# Exploring a minibinder against an oyster C1q-related protein

The target is complement C1q tumor necrosis factor-related protein 3-like, from Saccostrea cucullata.

Target sequence: MDKINPERIQSKRNLRERSVTQRSNETGIIAFYAYMSSMVGNPSTRLVLVFDVVRTNIGNAYHASTGVFIVPESGVYVFTWTFRSGNGDGHSVQLMINTVEYGSVYHRTLRAVEAEETGIVVAQVTTGDDVYVRIKSIYRLGIAHYIQSDSDGRTSFAGWKL

Starting minibinder: GKYIFKVDSKKLTETADIEIDEEKGTATIFNVNLDFKDGKPSINIPEGETLPLEELKKMLKERYDSLEPGATMSLTLTSSSN

The two are predicted to dock like this:
Amino acid sequence: MDKINPERIQSKRNLRERSVTQRSNETGIIAFYAYMSSMVGNPSTRLVLVFDVVRTNIGNAYHASTGVFIVPESGVYVFTWTFRSGNGDGHSVQLMINTVEYGSVYHRTLRAVEAEETGIVVAQVTTGDDVYVRIKSIYRLGIAHYIQSDSDGRTSFAGWKL
Amino acid sequence: GKYIFKVDSKKLTETADIEIDEEKGTATIFNVNLDFKDGKPSINIPEGETLPLEELKKMLKERYDSLEPGATMSLTLTSSSN
Repeated sequence: MDKINPERIQSKRNLRERSVTQRSNETGIIAFYAYMSSMVGNPSTRLVLVFDVVRTNIGNAYHASTGVFIVPESGVYVFTWTFRSGNGDGHSVQLMINTVEYGSVYHRTLRAVEAEETGIVVAQVTTGDDVYVRIKSIYRLGIAHYIQSDSDGRTSFAGWKL
Repeated sequence: GKYIFKVDSKKLTETADIEIDEEKGTATIFNVNLDFKDGKPSINIPEGETLPLEELKKMLKERYDSLEPGATMSLTLTSSSN
């Protein structure tokens, strides 16, 4: 007898391919949120911060192995980053898009205290752009400096497409 | 030479190991420990950082000049470089 379900087999393959494409388009949501699991001691300038704990990654565009969000669709995005440091040291931490600084934030504390600072940018970006957070400047007071992240306060990176 | 750096103050005890290479004019600071006296967890930074010796001297002077009343600061030779 014949090919009982030849069109059905073809239909299933076509539906799978359309389903993957339509699911990406139907949600329209591109969003991520990640944080550092632990402190980074004595970071250098230009160190790209790697936010290794990924809590949200809709669209799968944030890459924890590199700390880079690779823009999956052109558009306007909000990016925000938070860093924690302390003990008298000053840090400037920048949001980079490709090779261009789009924003930076700075803070310095008194000795024996810690604090955190948050940056926000709204950026028009293009598919394939690299977005990442890195150390820009370090103004040390003490014998060591650090970017802190623990259960009391996470150094973090997040973004979403408008 | 190898030294132990320490600052003991009301809010914080800071310690580190420092290796000074006078021939190269460099210093390596490692095993930094920050013991906060308010019950916060200690910060330990085991990895080393090498900087020019003149930069270390400036840092130490600035730390000394900024000591709060009652604080102490020491740099103690601990081993030969054999």

All structures and outcomes here come from computation, not experiment.

## Asp35Thr + Ile43Lys

On the binder, Asp35 makes no lasting target contact, while Ile43 rests against the target's Met39 and Tyr146. How is Asp35Thr + Ile43Lys predicted to affect complex formation?

It is strongly disfavoured, with no reliable binding position, so the starting design remains the reference. A charged lysine probably suits this hydrophobic patch poorly, though the replacements are not tested separately.

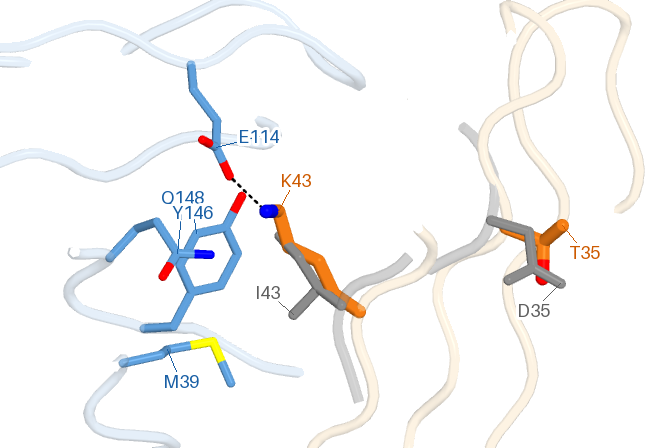
Ile43Lys and Asp35Thr with target Met39, Glu114, Tyr146 and Gln148; old side chains are gray, new ones orange and target residues blue. In every panel, a dashed line is a polar contact in that particular model; a bond that most other predictions lack is treated as absent in the text.

## Phe36Asp + Glu47Thr

Binder Phe36 lies against target Ala112, and Glu47 against target Gly41. Is Phe36Asp + Glu47Thr predicted to be better, worse or equivalent?

Much worse, and its placement is uncertain. Aspartate may fail to supply the nonpolar cover that the ring gives Ala112.

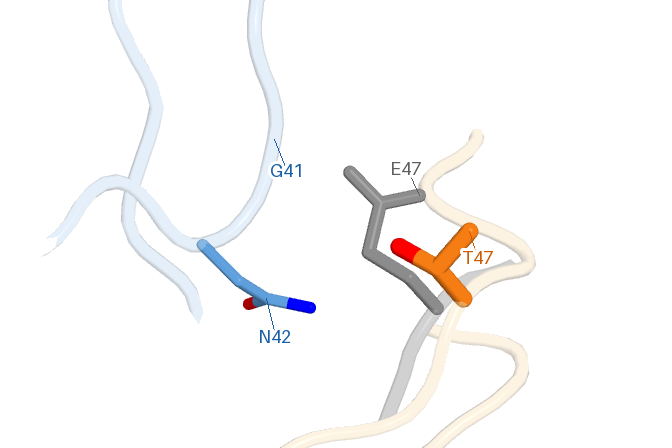
Glu47Thr with target Gly41 and Asn42.

## Phe5Tyr + Lys61Glu

Binder Phe5 meets target Ile143, while helix residue Lys61 has no regular partner on the target. Is Phe5Tyr + Lys61Glu expected to outperform the reference?

Yes, and it becomes the new reference. Tyr5 keeps a ring against Ile143, Glu61 stays out of contact, and binder Lys11 and Leu12 draw away from target Ala112. These contacts do not explain the gain.

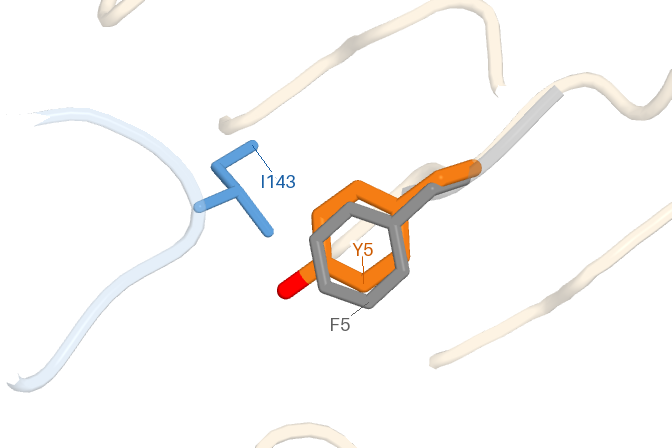
Phe5Tyr with target Ile143.

## Tyr5Ile + Ile29Phe

Binder Tyr5 and Ile29 both lean on target Ile143. After Tyr5Ile + Ile29Phe, should the binder attach better in the model?

No, far less well. Phe29 maintains its contact, but Ile5 only grazes Ile143. Although binder Glu14 gains a hydrogen bond to target Asn87, moving the ring between positions may spoil the fit.

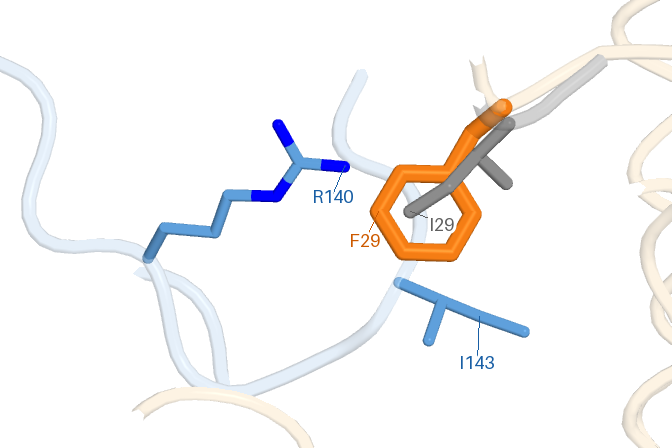
Ile29Phe with target Arg140 and Ile143.

## Glu14Gln + Met59Asp

Binder Glu14 brushes target Arg111 and Ile143, and Met59 lies along target Arg140. Is Glu14Gln + Met59Asp predicted to bind more tightly or more loosely?

Much more loosely, with no dependable arrangement. Removing a negative charge near Arg111 could hurt, as could putting one where methionine made a nonpolar contact.

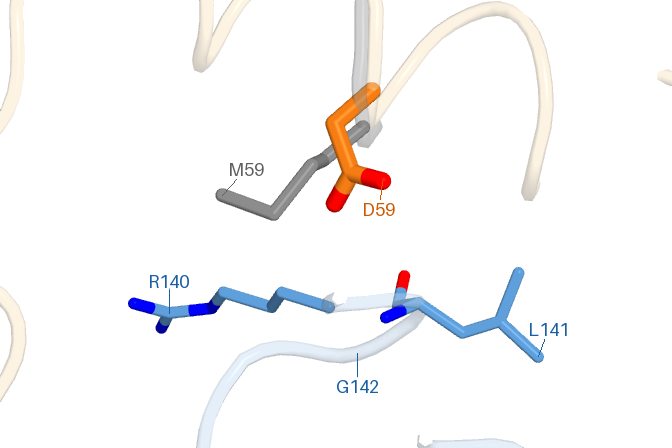
Met59Asp overlaid on the earlier design's pose, with target Arg140, Leu141 and Gly142.

## Ile45Ala + Glu49Asp

Binder Ile45 covers target Met39, Gly41 and Tyr146. Glu49 touches target Asn42 and forms a salt bridge with Arg140. Does Ile45Ala + Glu49Asp improve predicted binding?

No, it makes it far worse, and the complex is poorly defined. Both side chains get shorter, plausibly leaving a hydrophobic gap and an acid too far from Arg140.

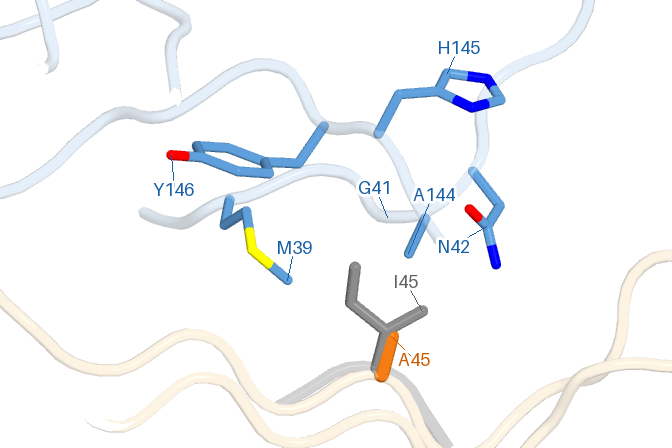
Ile45Ala overlaid on the earlier design's pose, with target Met39, Gly41, Asn42 and Tyr146.

## Phe36Arg + Glu47Arg

Binder Phe36 covers target Ala112, and Glu47 makes a backbone hydrogen bond with target Asn42. What is the forecast for complex formation with Phe36Arg + Glu47Arg?

It is disfavoured. Arg36 forms a salt bridge with target Glu114, but Arg47 scarcely reaches Asn42, and binder Met59 leaves target Arg140. The new charge pair apparently cannot repay the lost contacts.

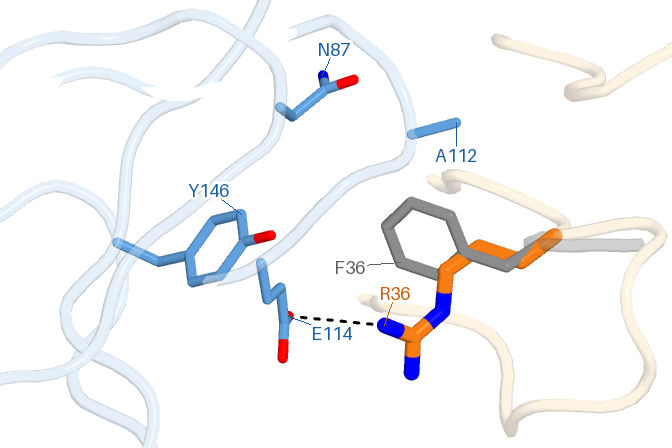
Phe36Arg with target Asn87, Ala112, Glu114 and Tyr146.

## Leu12Phe + Ser42Ala

Binder Leu12 only skims target Asn87 and Ala112, and Ser42 makes no consistent contact. Should Leu12Phe + Ser42Ala be better, worse or equivalent in the model?

Better, and it takes over as the reference. Phe12 settles against target Arg111 and Ala112, while binder Glu14 gains hydrogen bonds to target Asn87 and the Ile143 backbone. The larger ring may fill spare room and help seat its strand, though Ala42, still out of contact, could contribute indirectly.

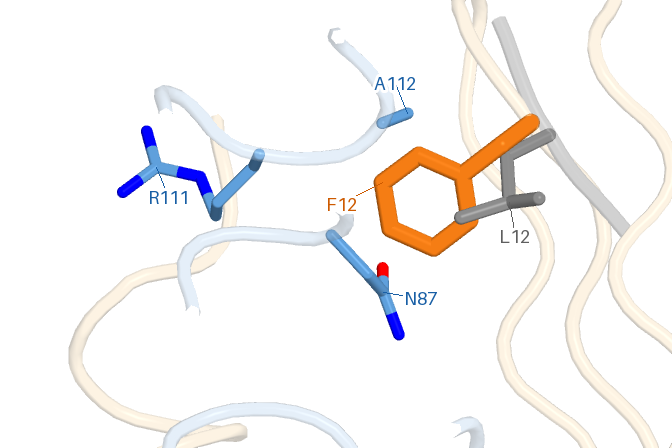
Leu12Phe with target Asn87, Arg111 and Ala112.

## Phe36Lys + Glu47Asp

Binder Phe36 now touches target Ala112 and Glu114, and Glu47 retains its backbone bond with target Asn42. Is Phe36Lys + Glu47Asp predicted to beat the reference?

No, it falls far short and finds no convincing placement. Both charge signs have now fared poorly at position 36, suggesting a need for nonpolar surface, but position 47 has changed each time too.

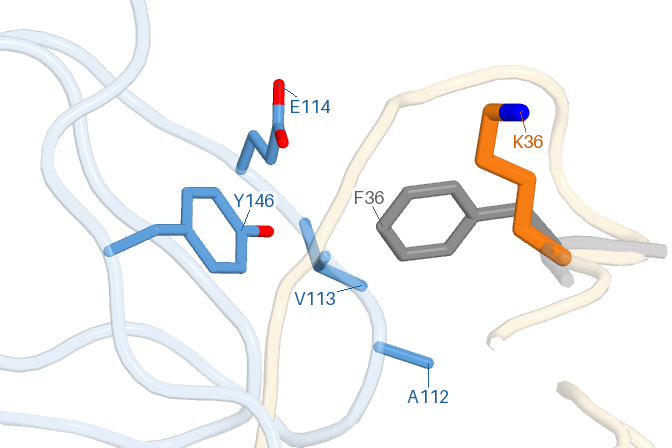
Phe36Lys overlaid on the earlier design's pose, with target Ala112, Val113, Glu114 and Tyr146.

## Leu60Met + Arg63Lys

In the binder's helix, Leu60 contacts target Ile143, while Arg63 hydrogen-bonds to target Asn87 and touches Gly142. Is attachment expected to improve after Leu60Met + Arg63Lys?

No, it weakens greatly. Met60 loses hold of Ile143, and Lys63 sits against the like-charged target Arg111. Lost packing and repulsion probably outweigh new salt bridges from binder Lys40 to target Asp150 and Asp152.

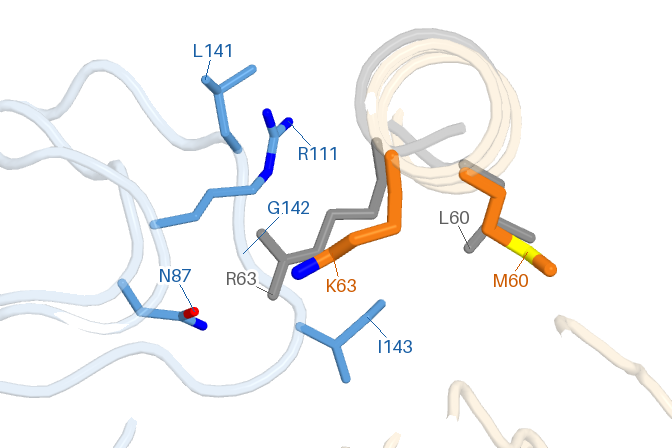
Arg63Lys and Leu60Met with target Asn87, Arg111, Gly142 and Ile143.

## Glu14Phe + Val32Glu

Binder Glu14 hydrogen-bonds to target Asn87 and the backbone of Ile143 and Ala144. Val32 nestles against those last two residues. Does the model have Glu14Phe + Val32Glu binding more tightly or more loosely?

Far more loosely, without a trustworthy docking position. Phenylalanine cannot make glutamate's side-chain hydrogen bonds, and Glu32 likely brings charge into a hydrophobic spot.

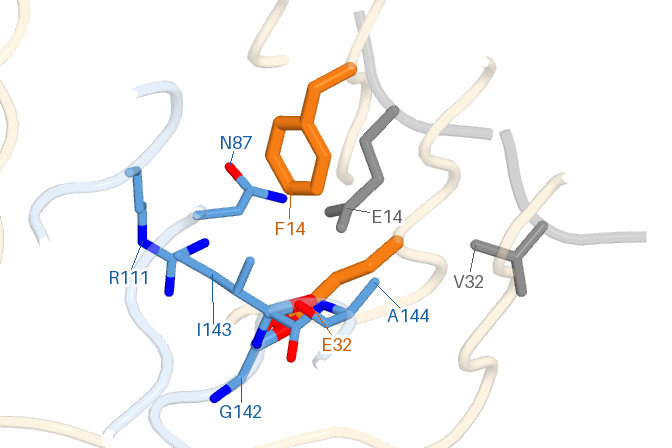
Glu14Phe and Val32Glu with target Asn87, Arg111, Ile143 and Ala144.

## Val32Thr + Ile45Val

Binder Val32 contacts target Ile143 and Ala144, while Ile45 spans target Met39, Gly41 and Ala144. Does Val32Thr + Ile45Val give a better predicted binder?

No, a worse one. Val45 keeps the same partners, but Thr32 loses Ile143, and binder Glu14 loses its bonds to Asn87 and Ile143 on the target. Even a similarly shaped polar residue may disturb this snug region.

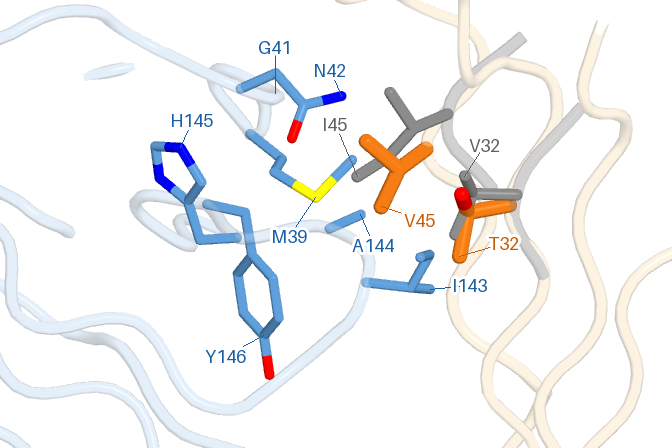
Ile45Val and Val32Thr with target Met39, Gly41, Ile143 and Ala144.

## Leu34Met + Leu60Gln

Binder Leu34 sits against target Asn87 and Ala144, and Leu60 against target Ile143. Is complex formation predicted to be favoured by Leu34Met + Leu60Gln?

No, it is disfavoured. Met34 keeps its partners, but Gln60 lets go of Ile143, and binder Phe36 leaves target Ala112. As with methionine at position 60, the loss suggests that leucine's branched, nonpolar shape matters.

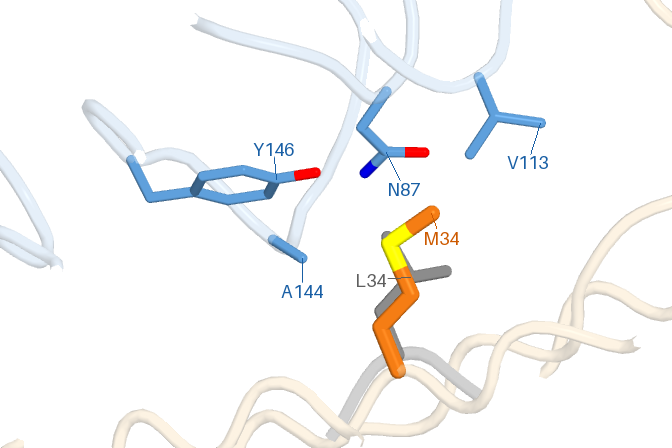
Leu34Met with target Asn87, Val113, Ala144 and Tyr146.

## Glu14Phe + Ser66Ile

Binder Glu14 bonds with target Asn87, Ile143 and Ala144, while Ser66 lightly touches target Arg111 and Leu141. Is the prediction for Glu14Phe + Ser66Ile better, worse or unchanged?

Much worse, with no credible binding arrangement. Phe14 has now fared badly with different companions, which points toward the missing hydrogen bonds without clearing Ile66.

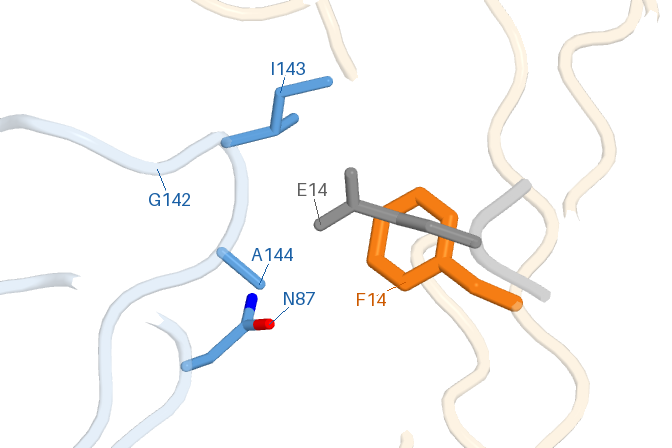
Glu14Phe with target Asn87, Gly142, Ile143 and Ala144.

## Phe12Met + Met59Gly

Binder Phe12 lies against target Arg111 and Ala112, and Met59 against target Arg140. Would Phe12Met + Met59Gly be expected to surpass the reference?

No, it underperforms. Met12 keeps only Ala112, Gly59 makes no stable contact, and binder Glu14 loses its bonds to target Asn87 and Ile143. This fits a supporting role for the ring, although glycine may also loosen the helix.

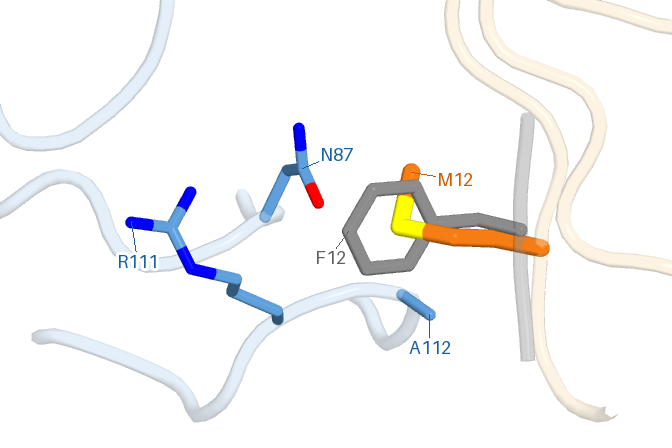
Phe12Met with target Asn87, Arg111 and Ala112.

## Met59Thr + Arg63Ser

Binder Met59 touches target Arg140, while Arg63 bonds to target Asn87 and contacts Gly142. After Met59Thr + Arg63Ser, is the binder predicted to attach better?

Yes, and this becomes the reference. Both new residues meet target Leu141, Ser63 hydrogen-bonds to target Arg111, and binder Glu14 gains a salt bridge with that arginine. Removing a bulky positive residue, which Lys63 did not do, may free Arg111 for these partners, while Thr59 still offers some nonpolar surface.

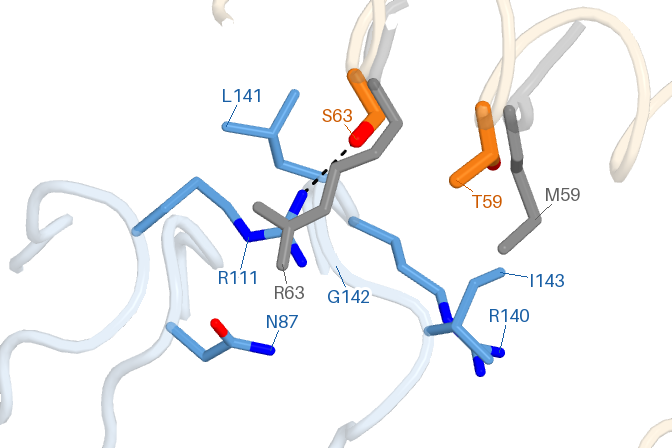
Arg63Ser and Met59Thr with target Asn87, Arg111, Arg140 and Leu141.

## Tyr5His + Ile43Met

Binder Tyr5 rests on target Ile143, and Ile43 on target Met39 and Tyr146. Is Tyr5His + Ile43Met expected to bind more tightly or more loosely?

More loosely. Both replacements keep their partners, though binder Thr59 slips off target Leu141. The contacts explain little; the smaller, more polar ring or the more flexible methionine may fit less snugly.

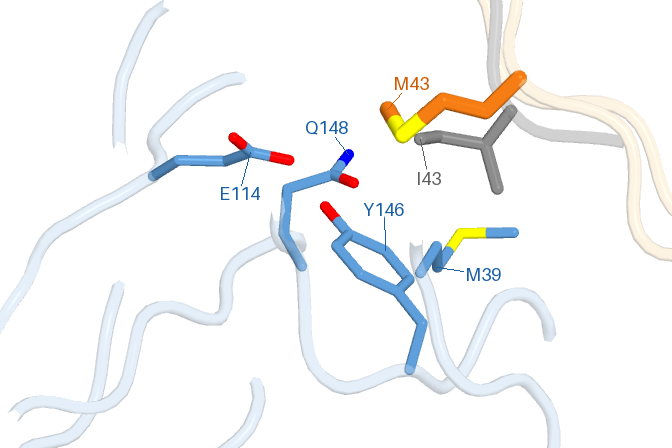
Ile43Met with target Met39, Glu114, Tyr146 and Gln148.

## Tyr5Thr + Ile45Gln

Binder Tyr5 contacts target Ile143, and Ile45 lies against target Gly41. Does Tyr5Thr + Ile45Gln make a better binder in the model?

No, a far worse one whose position is unresolved. Both replacements give up nonpolar surface, probably weakening separate parts of the interface.

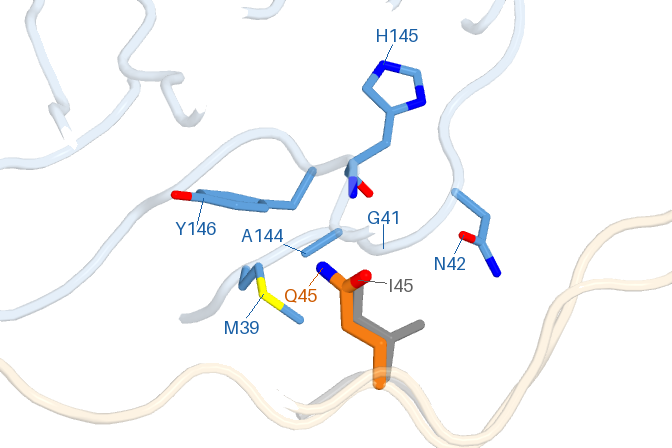
Ile45Gln overlaid on the earlier design's pose, with target Met39, Gly41, Ala144 and Tyr146.

## What this target wants

The best design carries Phe5Tyr + Leu12Phe + Ser42Ala + Met59Thr + Lys61Glu + Arg63Ser. It is predicted to bind far better than the start, with a confidently modelled interface.

Final sequence: GKYIYKVDSKKFTETADIEIDEEKGTATIFNVNLDFKDGKPAINIPEGETLPLEELKKTLEESYDSLEPGATMSLTLTSSSN

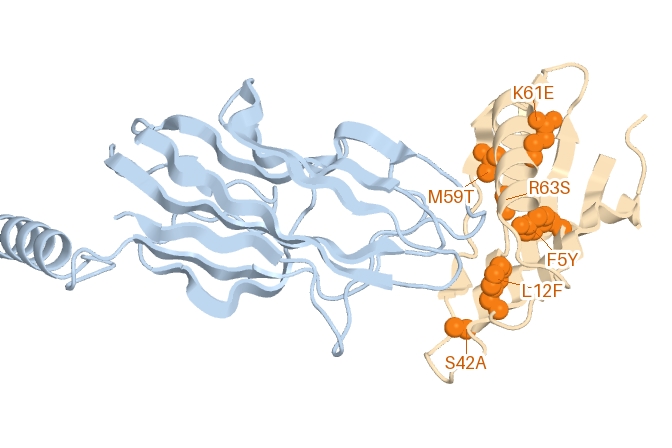
The final complex, with the target pale blue, the binder pale orange and side chains that differ from the start as orange spheres.

Because replacements came in pairs, preferences at single positions are inferences. The predictions favor a hydrophobic cradle for target Ile143 and Ala144: a large aromatic ring at binder position 5, with branched Ile29, Val32, Leu34 and Leu60. They also favor phenylalanines at binder positions 12 and 36 over target Ala112, and isoleucines at 43 and 45 along the target's Met39, Gly41 and Tyr146 patch.

The favored polar anchors are binder glutamates. Glu14 engages target Asn87, Arg111 and the Ile143 and Ala144 backbone, Glu49 pairs with target Arg140, and Glu47 lies beside target Asn42. On the binder's helix, small hydroxyl-bearing Thr59, Ser63 and Ser66 suit target Leu141, with Ser63 also bonding to Arg111.

The predictions argue against replacing Glu14, shrinking the hydrophobic anchors or making them polar or charged, and crowding target Arg111 with positive charge. A new salt bridge alone does not appear to compensate for lost packing.